Designing a minibinder for a Flavobacteriaceae EF-hand protein

A phenylalanine in a loop is the landmark of this site on an EF-hand domain-containing protein from Flavobacteriaceae. A 93-residue minibinder meets the site through its helices 1 and 4. All structures and outcomes here are computer predictions, and none has been measured.

Target: MNNPKAQKLIAKILDELNQVGIIANTLVADLKELRPFAVEEKRPVVAKALRLAYEHIEETFTFDIPIPEEEPIEVSEEDELEEETMEASETESEFDADQSMIYFINLIKDSDNKLNIEEIREYNEALQNYEF

Starting binder: SKKRKKRREEIMEIINKPMDFFLKVLEEKGNNISSEEDEELVKFIKFLIKETDSPKEKKELKKYLNDEELRKENFTELLRLMNKTSRKIVAAQ

In silico complex, binder last:
Amino acid sequence: MNNPKAQKLIAKILDELNQVGIIANTLVADLKELRPFAVEEKRPVVAKALRLAYEHIEETFTFDIPIPEEEPIEVSEEDELEEETMEASETESEFDADQSMIYFINLIKDSDNKLNIEEIREYNEALQNYEF
Amino acid sequence: SKKRKKRREEIMEIINKPMDFFLKVLEEKGNNISSEEDEELVKFIKFLIKETDSPKEKKELKKYLNDEELRKENFTELLRLMNKTSRKIVAAQ
């Protein structure tokens, strides 16, 4: 996204995410404010991604979408042997929703990069296929 | 059911206002929270303690509840804890 106002809003979003994580109502409002810039810049993939993201956050109060191209990291044979405290982490998420949102916003930040657009398409597919 | 969905929306509404407010305080003032802002902070911590099913988060929130200096010096960390707790409360609905 090349508009200076959009870049300022993106910087604000990233700062908030890094400091405190996803705060649902504030982030939804910011993504809704950001989306018109993507429409104006004629970036339909980005505009769709922003809408799907804030609709998902409105419903789930989080961002339950893993970073694209995430391979299932098999616990290695060595990691299994070195495993010490499985019970302590039993209720934790397999991925960090805050880090996935940060990654998502960074893709949008540099939306002239074709590789970023392809990863945004992967986010769009995951968001559209999400079972609430 | 319609009753569960309505309850979840009520909880989300109760959480959204204070979380938005305290994020704005952090952005504008950092850890310089006023006495009035601290009173609202204590009210929200009490709400989270009441609503959370997590003994770990309840214990941590009680530590902040009882120590005004801890709340003020660690406002960013407290806000992060309140956010994590809030998201879990909504998920449990």
């Amino acid at each position: 996204m090349n508009n200076p106002k959009a870049q300022k809003l993106i910087a604000k979003i990233l700062d908030e995410l890094n400091q405190v994580g996803i705060i649902a109502n504030t982030l939804v409002a910011d993504l809704k404010e950001l989306r018109p810039f993507a429409v104006e810049e004629k970036r339909p993939v980005v505009a769709k991604a922003l809408r799907l993201a804030y609709e998902h956050i409105e419903e789930t109060f989080t961002f339950d979408i893993p970073i694209p191209e995430e391979e299932p990291i098999e616990v290695s044979e060595e990691d299994e042997l070195e495993e010490e405290t499985m019970e302590a982490s039993e209720t934790e998420s397999e991925f960090d929703a805050d880090q996935s949102m940060i990654y998502f916003i960074n893709l949008i930040k540099d939306s002239d990069n074709k590789l970023n657009i392809e990863e945004i398409r992967e986010y769009n597919e995951a968001l559209q296929n999400y079972e609430f | 059911s319609k009753k569960r969905k309505k309850r979840r929306e009520e909880i989300m509404e109760i959480i959204n206002k204070p979380m938005d407010f305290f994020l704005k305080v952090l952005e504008e003032k950092g850890n310089n929270i006023s006495s009035e802002e601290d009173e609202e902070l204590v009210k929200f911590i009490k709400f989270l303690i009441k609503e959370t099913d997590s003994p770990k988060e309840k214990k941590e929130l009680k530590k902040y509840l009882n120590d005004e200096e801890l709340r003020k010096e660690n406002f960013t960390e407290l806000l992060r804890l309140m956010n994590k707790t809030s998201r879990k409360i909504v998920a449990a609905q």

Each mutant is made from the best design so far and compared with it, and every swap is in the binder.

1. Problem: What does R8Y+L26Y do in helix 1? Solution: It is predicted to bind far worse, with no reliable placement on the target. Binder Arg8 originally hydrogen-bonds to the backbone of target Glu59, while Leu26 grazes target Gln19 and Val20. Losing that bond or adding bulky rings could be responsible, but the swaps cannot be judged separately.

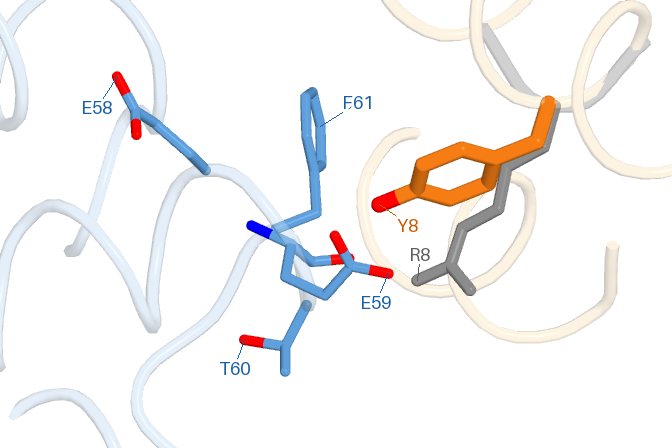
R8Y laid onto the earlier design's pose near target Glu59 and Phe61, with the old side chain gray, the new one orange and target residues blue. Dashes in these pictures mark polar contacts in a single prediction; the text goes by what most predictions agree on, which may be fewer bonds.

2. Problem: How does L79M+R80K fare in helix 4? Solution: The calculation favors it, and both swaps are carried forward. Leu79 rests against target Val20, whereas Met79 only brushes Val20 and Ile23. Arg80 touches Val20 and hydrogen-bonds to the backbone of target Gln19; Lys80 gives up the bond and lies against both residues. These contacts do not explain the gain, and neither swap can claim it alone.

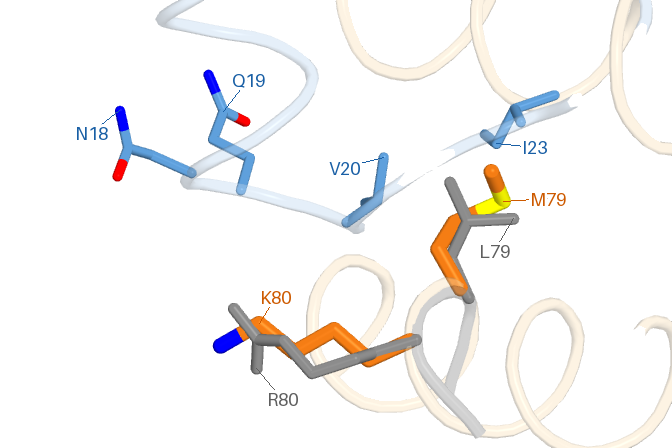
L79M+R80K beside target Gln19, Val20 and Ile23.

3. Problem: What follows from V90S in helix 4? Solution: It is predicted to impair binding severely. Val90 leans on the ring of target Phe61, and with serine the model finds no dependable complex. A small polar side chain probably covers that nonpolar surface poorly.

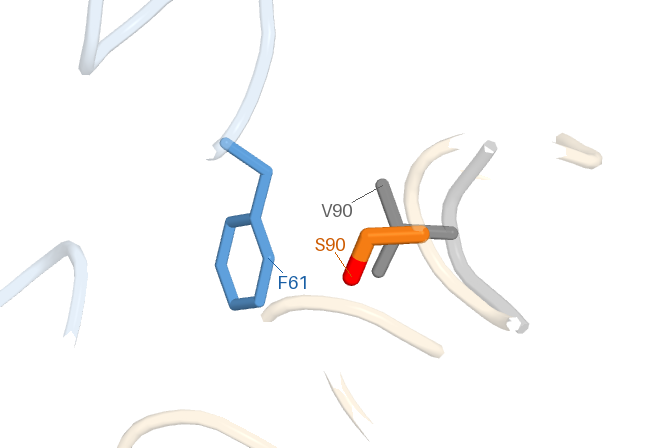
V90S overlaid on the earlier design's pose, with target Phe61.

4. Problem: How is T76Y, in helix 4, received? Solution: The calculation strongly disfavors it. Thr76 makes only glancing contact with target Gln19 and Val20, and the mutant has no trustworthy docking arrangement. Light contact need not mean spare room, and tyrosine may be too large here.

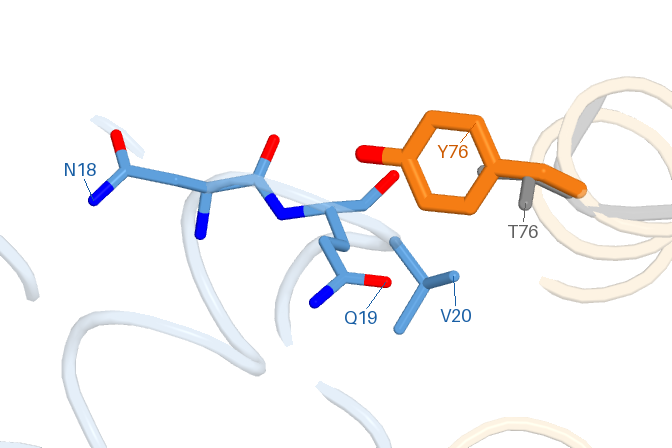
T76Y superimposed on the earlier design's pose near target Gln19 and Val20.

5. Problem: What happens with L23E+R87S, spanning helices 1 and 4? Solution: The mutant is predicted to bind much worse, and its position on the target is uncertain. Binder Leu23 nestles against target Glu16, Ile23 and Thr26, so glutamate would bring a negative charge to a partly nonpolar patch beside another acid. Arg87 touches target Phe61 and forms a salt bridge with Asp98, which serine cannot do. Either change could contribute.

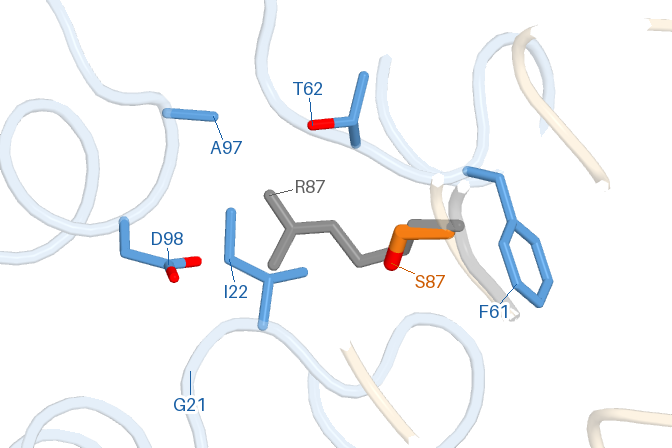
R87S laid onto the earlier design's pose near target Phe61, Thr62 and Asp98.

6. Problem: What is the effect of V25I in helix 1? Solution: It is predicted to impair binding. Neither valine nor isoleucine touches the target steadily. Elsewhere, binder Met79 settles against target Val20, while binder Asp20 loses its hydrogen bond to the backbone of target Thr26. The effect is presumably indirect, perhaps a small shift in how the helices sit.

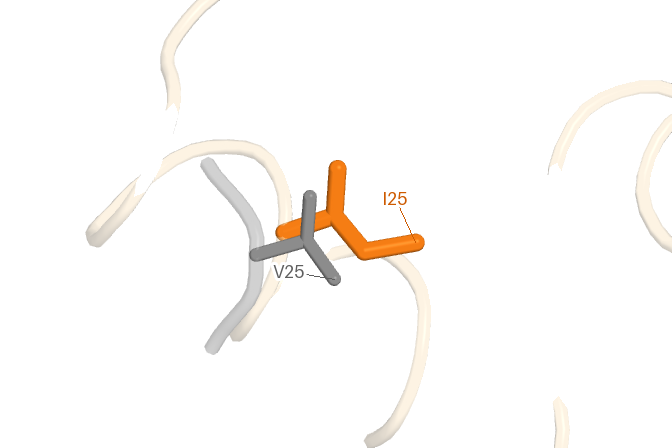
V25I, with no target residue close enough to be drawn.

7. Problem: How does L23F, in helix 1, compare? Solution: The calculation disfavors it. Phenylalanine keeps leucine's contacts with target Glu16, Ile23 and Thr26 and also reaches Val20, but binder Glu27 loses touch with Glu16. The larger ring may disturb the local fit despite touching more of the target.

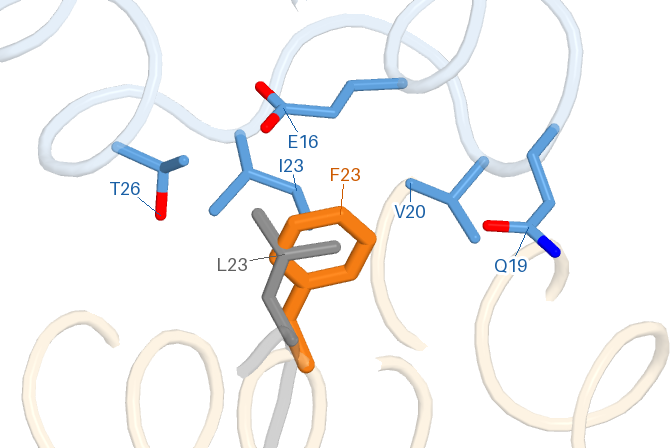
L23F among target Glu16, Val20, Ile23 and Thr26.

8. Problem: What comes of S86W in helix 4? Solution: Predicted binding is far worse. Ser86 just skims target Phe61, and the tryptophan mutant cannot be placed with confidence. Aromatic rings often pair well, but this one probably crowds the space around Phe61.

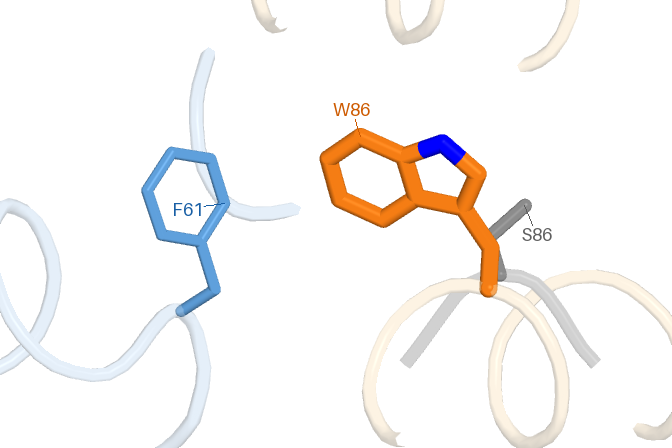
S86W beside target Phe61.

9. Problem: Where does V90M, in helix 4, lead? Solution: It is strongly disfavored by the calculation. Methionine touches target Phe61 as valine does, and new contacts join binder Arg8 to Phe61 and Met79 to target Val20. However, binder Ile15 and Asn16 come away from Phe61, and Asp20 no longer rests against target Asn25. The longer side chain appears to unsettle helix 1, so being nonpolar is not enough.

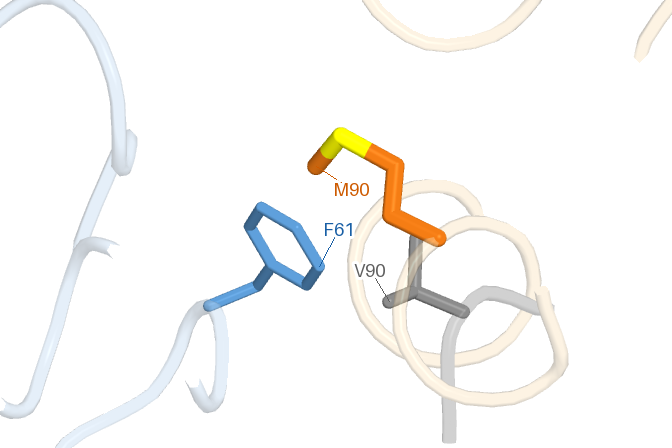
V90M next to target Phe61.

10. Problem: What does D20Y do in helix 1? Solution: It is predicted to impair binding greatly. Binder Asp20 lies against target Asn25 and hydrogen-bonds to it and to Thr26, including the Thr26 backbone. Tyrosine merely grazes Thr26. A compact carboxylate accepts hydrogen bonds at close range, and losing that network probably explains the decline.

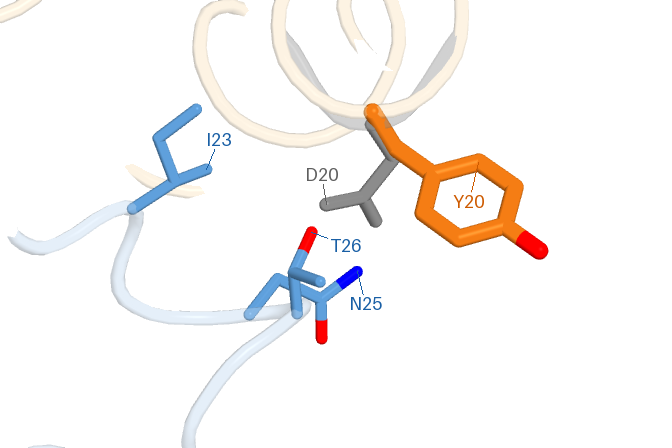
D20Y near target Ile23, Asn25 and Thr26.

11. Problem: How does R8W+R87W, in helices 1 and 4, turn out? Solution: It is predicted to bind worse, and in a different pose. Arg8 loses its hydrogen bonds to the backbone of target Glu59 and Thr60, and Arg87 its contacts with target Phe61 and Asp98. Trp8 instead meets target Leu14 and Asn18, while Trp87 lies against target Tyr103 and Asn106 and hydrogen-bonds to Asn116. The new contacts apparently fail to replace the original interface.

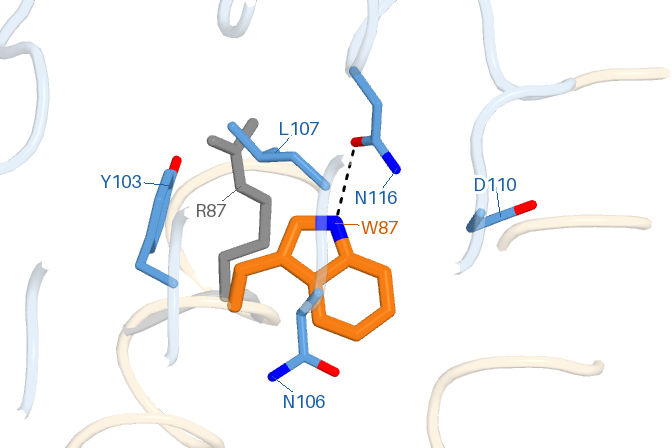
R87W with the old binder laid onto the new pose, near target Tyr103, Asn106 and Asn116.

12. Problem: What is the result of V90I in helix 4? Solution: Predicted binding is much worse. Isoleucine keeps valine's contact with target Phe61, so the contacts offer no explanation. Together with the serine and methionine results, this suggests a position that needs both valine's nonpolar character and its size.

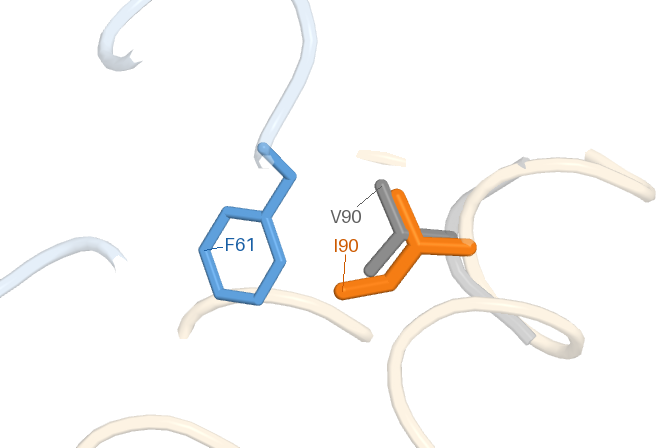
V90I alongside target Phe61.

13. Problem: How does R8M+R87Q perform, in helices 1 and 4? Solution: The calculation heavily disfavors it and yields no credible complex. Methionine cannot make Arg8's hydrogen bonds to the backbone of target Glu59 and Thr60. Glutamine lacks the charge for the salt bridge with target Asp98 that Arg87 makes while touching Phe61. This mutant alone cannot show which loss matters more.

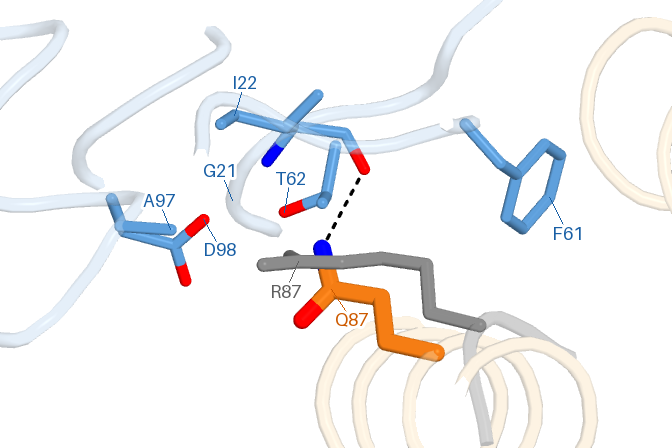
R87Q near target Phe61, Thr62 and Asp98.

14. Problem: What follows from E27K in helix 1? Solution: It is predicted to improve binding and is carried forward. Glu27 sits against target Glu16, placing like charges together. Lysine keeps that contact and forms a salt bridge with target Asp15, while binder Met79 closes in on target Val20. Trading repulsion for attraction at this acidic patch is the likely reason.

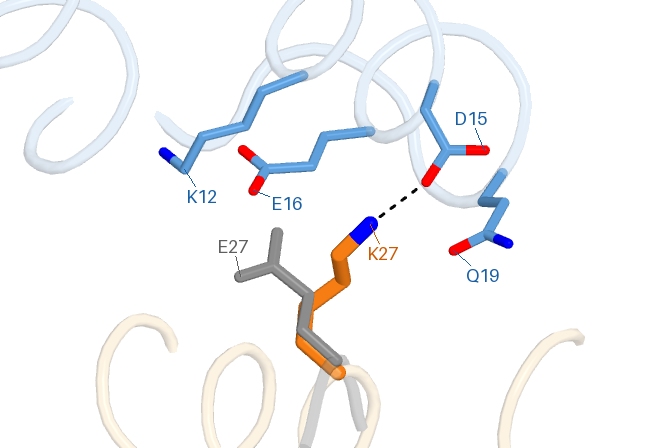
E27K beside target Asp15 and Glu16.

15. Problem: What does N83S+R87Q do in helix 4? Solution: Predicted binding is about the same, and the best design so far stays. Ser83 preserves Asn83's hydrogen bonds to the backbone of target Val20 and Ile22. Gln87 gives up arginine's Phe61 contact and Asp98 salt bridge, but touches target Ile22 and Thr62 and hydrogen-bonds to Thr62 and Asp98. Binder Lys27 moves its salt bridge from target Asp15 to Glu16, which binder Leu23 no longer touches. Neutral polar contacts seem adequate at 87 here, hinting that R8M hurts mutant 13, although the other differences leave this uncertain.

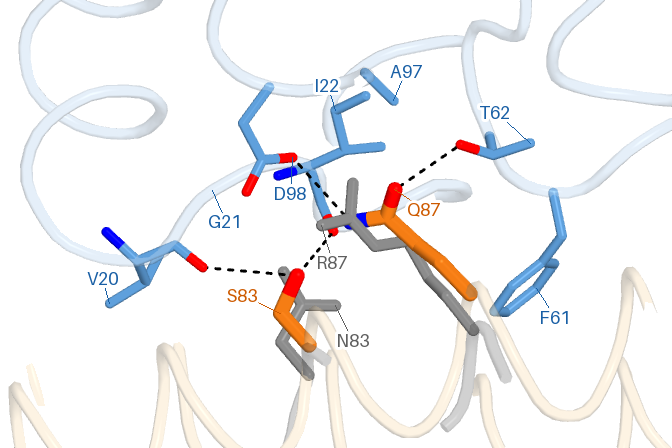
N83S+R87Q near target Val20, Ile22, Thr62 and Asp98.

16. Problem: How does K27R+V90D fare, in helices 1 and 4? Solution: It is predicted to bind far worse, with no convincing placement. Lys27 pairs with target Asp15 and touches Glu16, and arginine retains its positive charge. Aspartate, however, would put a charge where Val90 covers target Phe61. Given the other results at 90, V90D is the likelier cause, though neither swap is tested alone.

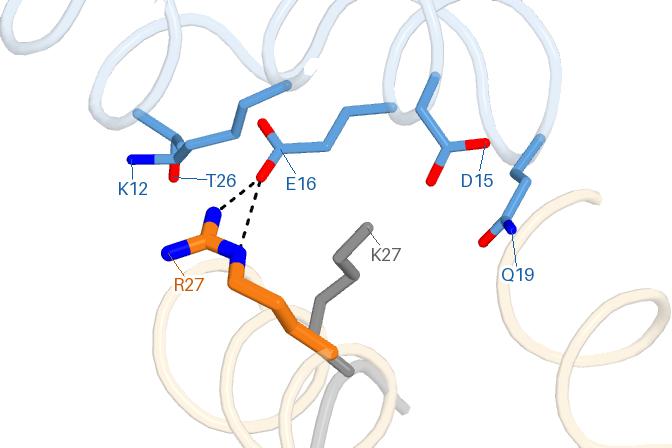
K27R near target Asp15 and Glu16.

The best design overall is mutant 14, which carries E27K+L79M+R80K. It is predicted to bind far better than the starting binder, and its modelled interface is confident.

Final binder: SKKRKKRREEIMEIINKPMDFFLKVLKEKGNNISSEEDEELVKFIKFLIKETDSPKEKKELKKYLNDEELRKENFTELMKLMNKTSRKIVAAQ

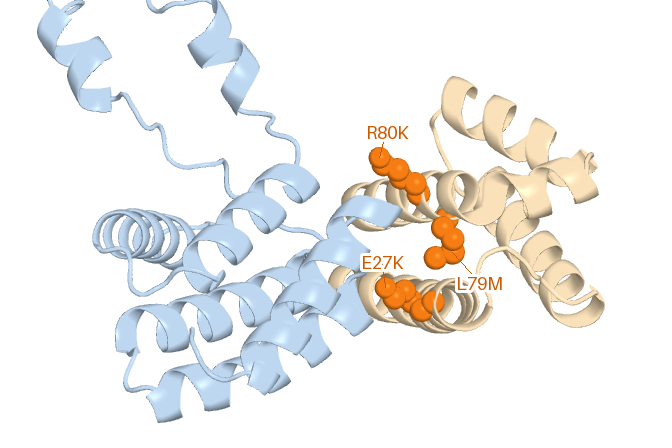
The final complex, with the target pale blue, the binder pale orange and side chains that differ from the start as orange spheres.

What does this target want from a binder? The predictions favor a close fit around target Phe61, supplied by binder Met12, Ile15, Asn16, Arg87 and Val90, with valine preferred over every alternative tried at 90. Target Ile23 and Val20 are met by binder Met19, Leu23, Met79 and Lys80, and leucine is favored over phenylalanine at 23.

Among polar contacts, the predictions favor binder Asp20 for hydrogen bonds to target Asn25 and Thr26, and a positive lysine at 27 facing target Asp15 and Glu16. Position 83 suits a small polar side chain that bonds to the backbone of target Val20 and Ile22. Position 87 suits a long polar one that reaches target Asp98, either arginine or, alongside Ser83, glutamine. Binder Arg8 seems worth keeping, although it is only ever replaced in paired swaps.

The predictions argue against bulky aromatics at binder positions 20, 23, 76 and 86, and against an acid at 27. Even conservative changes such as V25I and V90I are disfavored.